# Side-chain requirements of a minibinder against a GIY-YIG nuclease family protein

The site on this GIY-YIG nuclease family protein poses a mixed chemical problem: its helices present aromatic and aliphatic side chains alongside glutamates. A binder must cover the nonpolar surface while leaving the neighbouring charges paired or solvated. All structures and binding outcomes described here are computed, and none is measured.

Target sequence: MHEKFRILVERLHEKYEVLTQSEPLSAKQLPPKERGAGVYTFSDNGKVIYVGRTNNVKKRFAQHTGDGAKHNQAALAFKFARQILNIPKPTYKPDEYSRANLMLSEKFMETFLTEKRRLRALEFRFVEESDPTRQALLEIYVSEVCDSPNNDFDNH

Starting 65-residue minibinder: QDEDEEDANGDYGSSNSALSIPAYEGYIQQAQDFIRPGKNEVSPKRARVLLRGLQKRLRRKRRRQ

Co-folded model of the target and the binder:
């Protein structure tokens, strides 16, 4: 048990290093669905701002960054648009701040489009991991490392 | 405010839906056993990072149920 768990953690860290040390990918460089299962990051000036997992990274990137992507596809850009405009998180009840009503607002939609395009221009990195369990654990691991940038992972 | 982000990728769900509650509990137990005092483990820091993440995700998943 300890040996298997140690190996698991070591492999998670190895994939974290592959991910973070890789060159950013453009949309054209993203692998097809057959090799598109894994963990990805968006980074702004070297700082990771989002970690996700997917079984089709090309499709997922388009969902995050496409001009026509809706709130249920481009959730990250939608969240940023709400933050920029200081709009409180919606409730389940219909109100002026519901997701559906925000999609009718010209000002909100302009900001949302700007954020989708901004994400498209950020550093995007991806590492393949097709095993569903390891993929979930890798996303957790990468997320925690990035939330704690001052923890010493320099060969301790 | 543990639902402050809604994952609109319904085919993949949220990160919390990728592992069942028993799976989270199992990996948490393995991490805790690995970290226990008196063992000379090569990378206890990395196991602590994973444990912290697992615990956060389990709490989030329990609230949504």
């Amino acid at each position: 048990m300890h040996e298997k768990f140690r190996i698991l953690v070591e492999r998670l860290h190895e994939k974290y290093e592959v991910l973070t040390q890789s060159e950013p990918l453009s949309a054209k460089q993203l692998p097809p669905k057959e090799r598109g299962a894994g963990v990805y990051t968006f980074s702004d000036n070297g700082k990771v701002i989002y970690v996700g997992r997917t079984n089709n990274v090309k499709k997922r990137f388009a969902q995050h960054t496409g001009d026509g992507a809706k709130h249920n596809q481009a959730a990250l850009a939608f969240k940023f648009a709400r933050q920029i405009l200081n709009i409180p998180k919606p409730t389940y009840k219909p109100d002026e701040y519901s997701r559906a009503n925000l999609m009718l607002s010209e000002k909100f939609m302009e900001t949302f489009l700007t954020e989708k395009r901004r994400l498209r221009a950020l550093e995007f990195r991806f590492v393949e991991e097709s095993d569903p369990t390891r993929q979930a654990l890798l996303e957790i691991y990468v997320s925690e490392v990035c939330d704690s940038p001052n923890n010493d992972f320099d060969n301790h | 405010q543990d639902e402050d982000e809604e994952d609109a990728n319904g085919d993949y769900g949220s990160s919390n839906s990728a592992l069942s509650i028993p799976a989270y509990e199992g990996y948490i137990q393995q991490a805790q056993d690995f970290i226990r005092p008196g063992k000379n483990e090569v990378s206890p820091k990395r196991a602590r990072v994973l444990l912290r993440g697992l615990q956060k995700r389990l709490r989030r998943k329990r609230r949504r149920q």

In the starting model, binder helices 2 and 3 lie against target Phe5, Leu8, Leu12, Leu137 and Tyr141, and basic residues of helix 3 pair with target Glu139 and Glu144. Mutated residues always belong to the binder, and each candidate derives from the best design so far.

## 1. Glu6 to Thr and Tyr12 to Glu

Both positions lie in loops. Glu6 forms a salt bridge with target Arg99, while Tyr12 rests on target Asn55 and makes a backbone hydrogen bond to target Arg53. Following these mutations, the complex is predicted to be about equally stable. The binder shifts and neither new residue keeps a steady contact, suggesting that the original interactions contribute little. The starting design is retained.

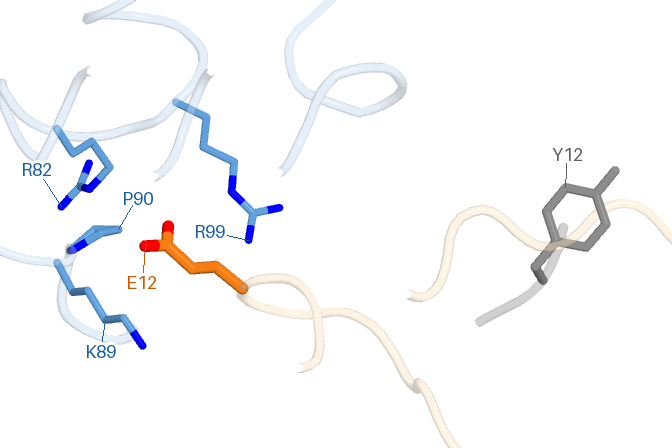
Tyr12 to Glu near target Arg82, Lys89 and Arg99, with the old binder overlaid on the new pose (old side chain gray, new orange, target residues blue). Each close-up shows one of several predicted models, with close polar atoms joined by dashes; the text goes by what most predictions agree on, which may be fewer bonds.

## 2. Leu50 to Trp and Gly53 to Tyr

In helix 3, Leu50 sits against target Phe5, Leu12 and Tyr141, and Gly53 grazes target Ile140 and Glu144. As a result of the mutations, much predicted affinity is lost, and the pair is discarded. No reliable bound arrangement emerges. Crowding by the large rings is plausible, although this candidate cannot separate their effects.

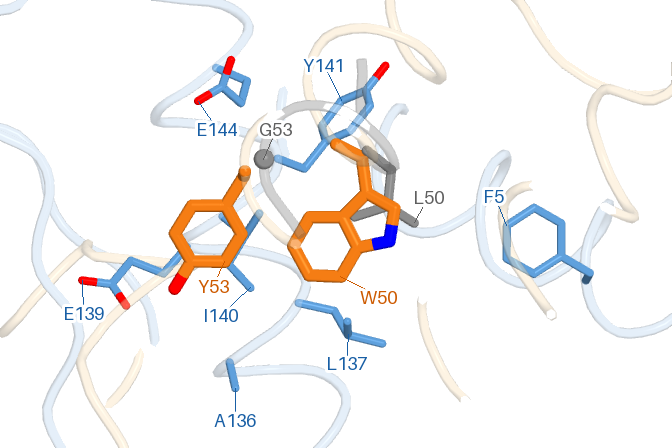
Leu50 to Trp and Gly53 to Tyr, overlaid on the earlier pose beside target Phe5, Ile140, Tyr141 and Glu144.

## 3. Ser15 to Gln

Ser15, in helix 1, makes marginal contact with target Arg53. Judged against the best design so far, this variant's modelled hold is neither firmer nor looser. In a shifted pose, glutamine only brushes target Asn55, apparently exchanging one weak contact for another. It is not kept.

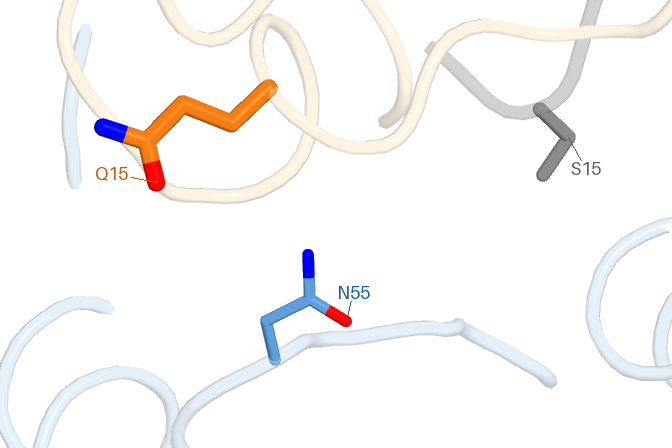
Ser15 to Gln beside target Asn55, with the old binder overlaid on the new pose.

## 4. Arg36 to Pro and Leu50 to Val

Arg36, in helix 2, has no persistent partner, whereas Leu50 meets target Phe5, Leu12 and Tyr141. For this variant, binding is predicted to deteriorate sharply, and the starting design stands. The binder cannot be placed with confidence. Proline may distort helix 2, the shorter valine may underfill the nonpolar patch, or both.

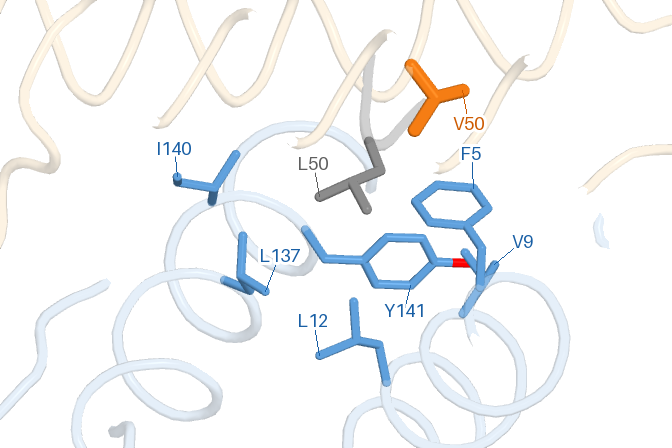
Leu50 to Val, overlaid on the earlier pose among target Phe5, Leu12 and Tyr141.

## 5. Asp11 to Ile and Arg57 to Leu

Loop residue Asp11 lacks steady contacts. Arg57, in helix 3, pairs with target Glu139, lies against Ile140 and hydrogen-bonds to Ser143. If both mutations are introduced, the target is expected to find the binder an essentially unchanged partner.

Leu57 retains only target Ile140, and Ile11 reaches target Ile49. As the pose shifts, binder Glu6 loses its salt bridge and binder Ser43 gains a hydrogen bond to target Glu10. Gains and losses may cancel, and neither mutation is adopted.

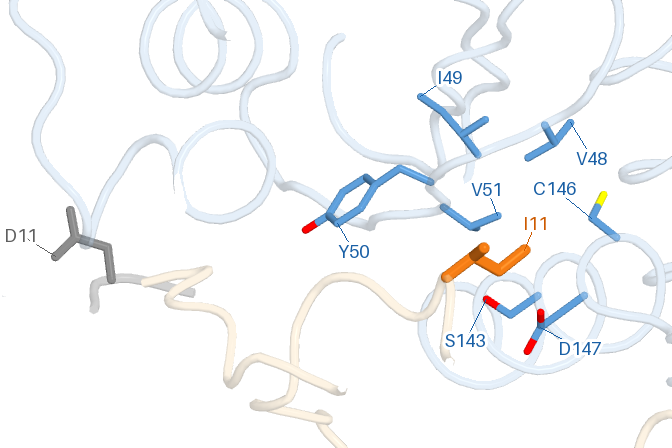
Asp11 to Ile near target Val48, Ile49 and Tyr50, with the old binder overlaid on the new pose.

## 6. Leu50 to Trp

The leucine contacting target Phe5, Leu12 and Tyr141 is now replaced alone. Following this mutation, the modelled complex is far less stable, so leucine stays.

Tryptophan keeps those partners and adds target Leu8, Val9 and Leu137, while binder Val49 trades target Tyr141 for Val145. The indole probably exceeds the available space and disturbs adjacent packing. Touching more residues need not mean fitting better.

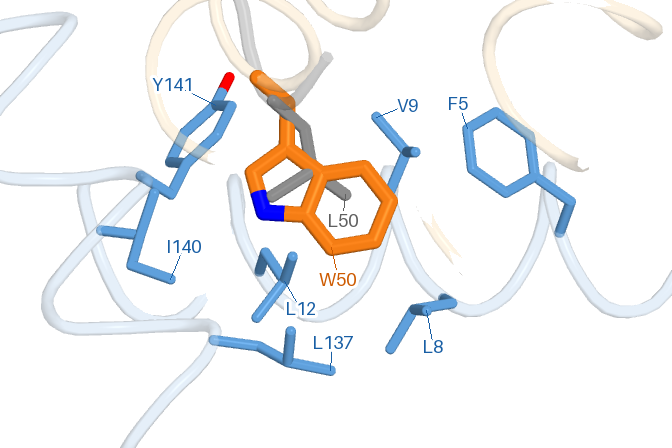
Leu50 to Trp among target Phe5, Leu8, Val9, Leu12, Leu137 and Tyr141.

## 7. Asp33 to Pro

Asp33, in helix 2, lightly touches target His2. As a result of the mutation, predicted affinity is neither gained nor lost, and aspartate is retained. Proline settles against target His2, and binder Arg46 gains a hydrogen bond to target His13. The usual cost of proline in a helix may offset these additions.

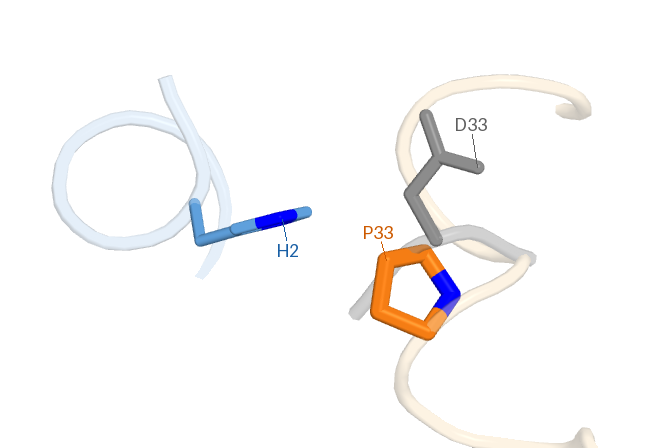
Asp33 to Pro beside target His2.

## 8. Asp4 to Glu and Leu50 to Gln

Loop residue Asp4 has no lasting contact, while Leu50 occupies the patch formed by target Phe5, Leu12 and Tyr141. Judged against the best design so far, the computed hold is far looser, and the candidate is dropped. No dependable pose is found. Burying a polar amide among nonpolar groups is the likelier cause, although the glutamine is not tested alone.

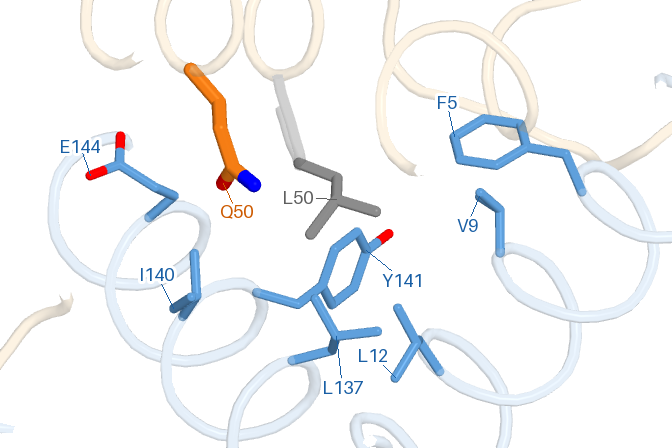
Leu50 to Gln, overlaid on the earlier pose among target Phe5, Leu12 and Tyr141.

## 9. Arg46 to Phe and Val49 to Ile

These helix 3 residues both contact target Tyr141 and Phe153. Arg46 also meets target His13, and Val49 target Glu144. For this variant, predicted binding persists nearly unchanged.

In a shifted pose, Phe46 lies against target Val9, His13 and Tyr141, and Ile49 against target Tyr141, Glu144 and Val145. Comparable nonpolar packing seems to replace the original, and the pair is not carried forward.

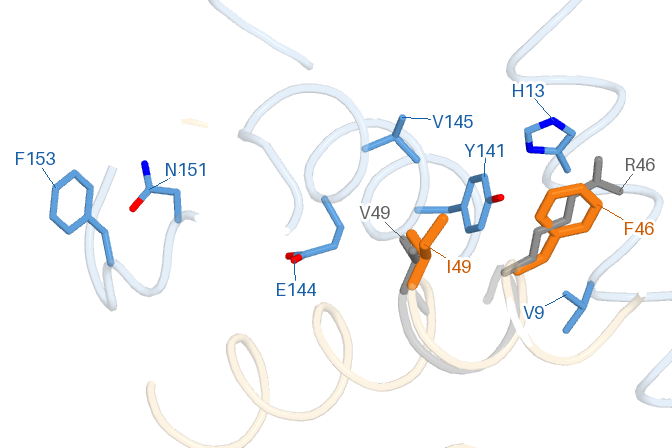
Arg46 to Phe and Val49 to Ile with target Val9, His13, Tyr141, Glu144 and Val145.

## 10. Glu41 to Lys

Glu41, in helix 3, does not steadily engage the target. If its charge is reversed, the binder is expected to be about as tight a partner as before. The pose moves, but lysine also finds no partner, which probably explains the indifference. The starting design remains in place.

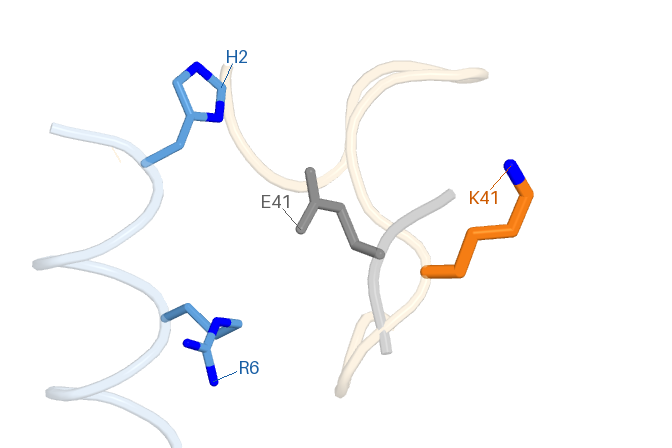
Glu41 to Lys with target His2 and Arg6.

## 11. Glu3 to Tyr and Pro37 to Ala

Loop residue Glu3 grazes target Lys89, and Pro37, in helix 2, has no steady contact. Following these mutations, the complex is predicted to be more stable, and this candidate becomes the best design so far.

The binder shifts, Tyr3 brushes target Lys79, Ala37 brushes target His2, and binder Glu6 loses its salt bridge to target Arg99. These contacts do not explain the gain. Alanine may regularize helix 2 by restoring the backbone amide hydrogen that proline lacks, but this pair alone cannot assign credit.

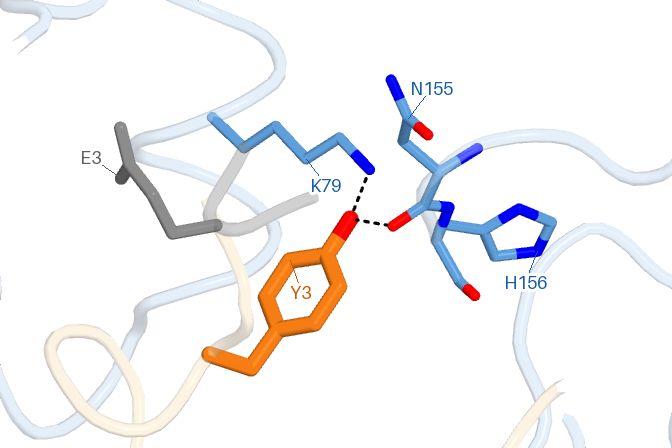
Glu3 to Tyr near target Lys79, Asn155 and His156, with the old binder overlaid on the new pose.

## 12. Tyr3 to Glu and Arg46 to Tyr

In the updated design, Tyr3 skims target Lys79, and Arg46 leans on target His13 and Tyr141. As a result of the mutations, computed affinity is neither appreciably gained nor lost. Glu3 has no steady partner, while Tyr46 spreads across target Val9, Glu10, His13, Tyr141 and Phe153. The ring may simply substitute for arginine's packing, and neither change is kept.

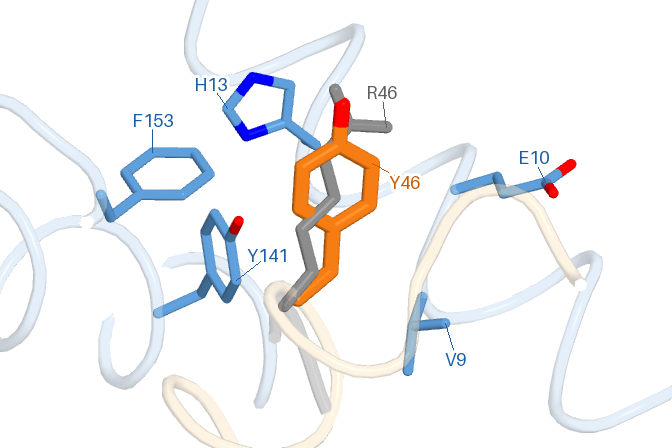
Arg46 to Tyr with target Val9, Glu10, His13, Tyr141 and Phe153.

## 13. Lys39 to Glu and Arg46 to Tyr

Loop residue Lys39 lacks a regular partner, and Arg46 contacts target His13 and Tyr141. Judged against the best design so far, the modelled hold is about as firm. Tyr46 covers the same surface as in candidate 12, and Glu39 remains unengaged, so its charge probably matters little. The candidate is set aside.

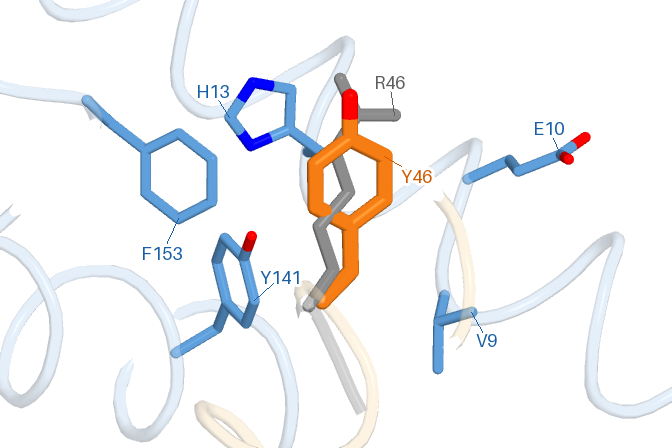
Arg46 to Tyr beside target Val9, Glu10, His13, Tyr141 and Phe153.

## 14. Arg46 to Tyr

Only the arginine lying against target His13 and Tyr141 changes here. For this variant, binding is expected to stay much the same, and arginine is retained. Tyrosine keeps both contacts and adds target Val9 and Glu10, suggesting that this position has room for a ring but gains little from one.

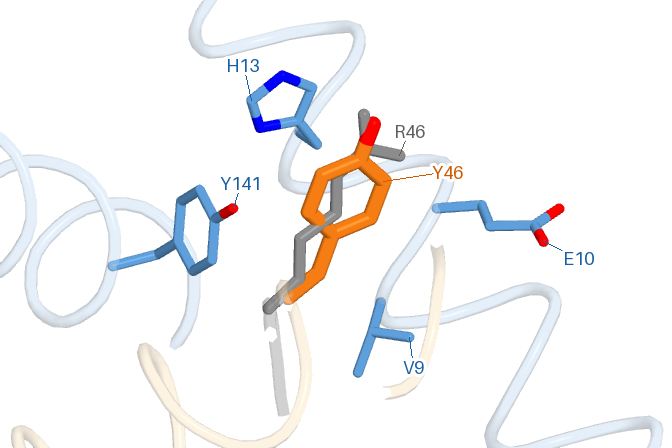
Arg46 to Tyr with target Val9, Glu10, His13 and Tyr141.

## 15. Tyr3 to Glu

This reversion removes the tyrosine that grazes target Lys79 and leaves Ala37 in place. If it is introduced, the target is predicted to find the binder a roughly unchanged partner. Glu3 makes no lasting contact. Tyrosine therefore appears dispensable, pointing to Ala37 as the likelier source of the gain in candidate 11. The best design so far still carries Tyr3.

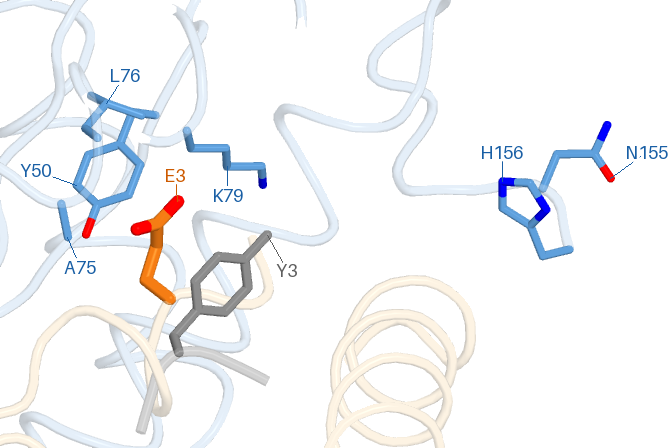
Tyr3 to Glu near target Ala75, Leu76 and Lys79.

## 16. Pro44 to Asp

Pro44, early in helix 3, has no steady target contact. Following this mutation, the computed complex is more stable, and Asp44 is carried forward.

Aspartate also stays clear of the target, but the pose shifts and binder Arg46 gains a salt bridge with target Glu10. The benefit is probably indirect: a negative charge suits the amino-terminal end of a helix, and replacing proline may let this segment settle differently.

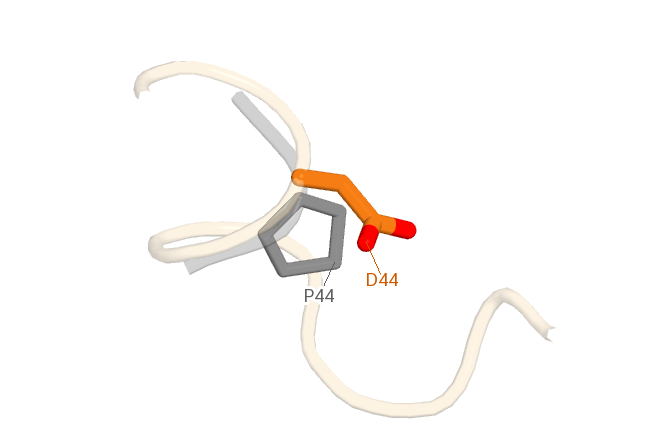
Pro44 to Asp, with no target residue near enough to be drawn.

## 17. Asp11 to Trp

Loop residue Asp11 has no persistent partner. As a result of the mutation, predicted affinity shows no real gain or loss, and aspartate stays. Tryptophan rests against target Arg60 in a shifted pose, but the cost of ordering a loop may cancel any benefit.

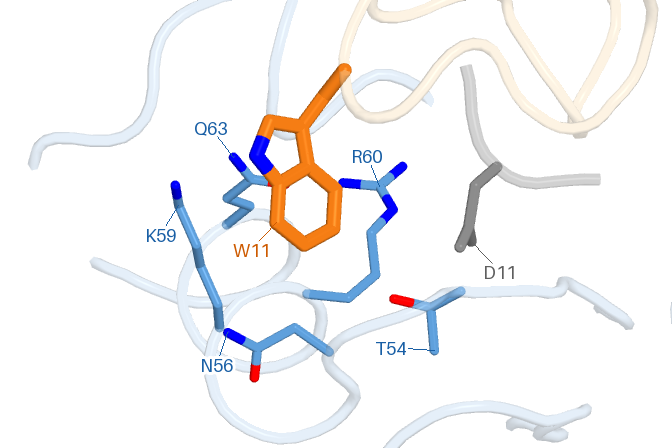
Asp11 to Trp near target Lys59, Arg60 and Gln63, with the old binder overlaid on the new pose.

## The final design and what the target favors

The best design overall is candidate 16, which combines Glu3 to Tyr, Pro37 to Ala and Pro44 to Asp. It is predicted to bind far better than the starting design, and its interface is modelled with confidence.

Final sequence: QDYDEEDANGDYGSSNSALSIPAYEGYIQQAQDFIRAGKNEVSDKRARVLLRGLQKRLRRKRRRQ

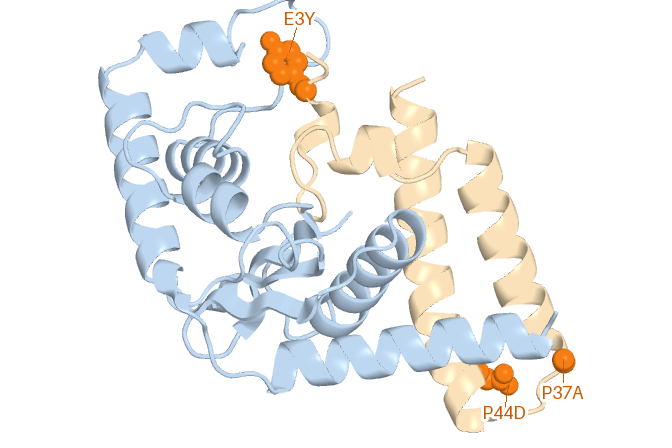
The final complex, with the target pale blue, the binder pale orange and the side chains that differ from the start as orange spheres.

The predictions favor a closely fitted nonpolar core, with binder Leu50 against target Phe5, Leu12 and Tyr141. Binder Gln30, Ala31 and Phe34 also surround target Phe5, and the aromatic binder Tyr27 covers target Leu8, Thr133 and Leu137, although these helix 2 positions are untested.

At the rim, binder Arg46 pairs with target Glu10, binder Arg52 and Lys56 with target Glu144, and binder Arg57 with target Glu139. Long basic side chains suit this acidic border, yet aromatic rings are tolerated at binder position 46, as are isoleucine at 49 and leucine at 57 in paired mutations.

Both predicted gains accompany the replacement of a helical proline outside the core, whereas new loop contacts bring no evident benefit. Above all, the predictions favor keeping a medium-sized aliphatic side chain, leucine, at binder position 50. They argue against tryptophan there and, less directly, against the shorter valine and the polar glutamine.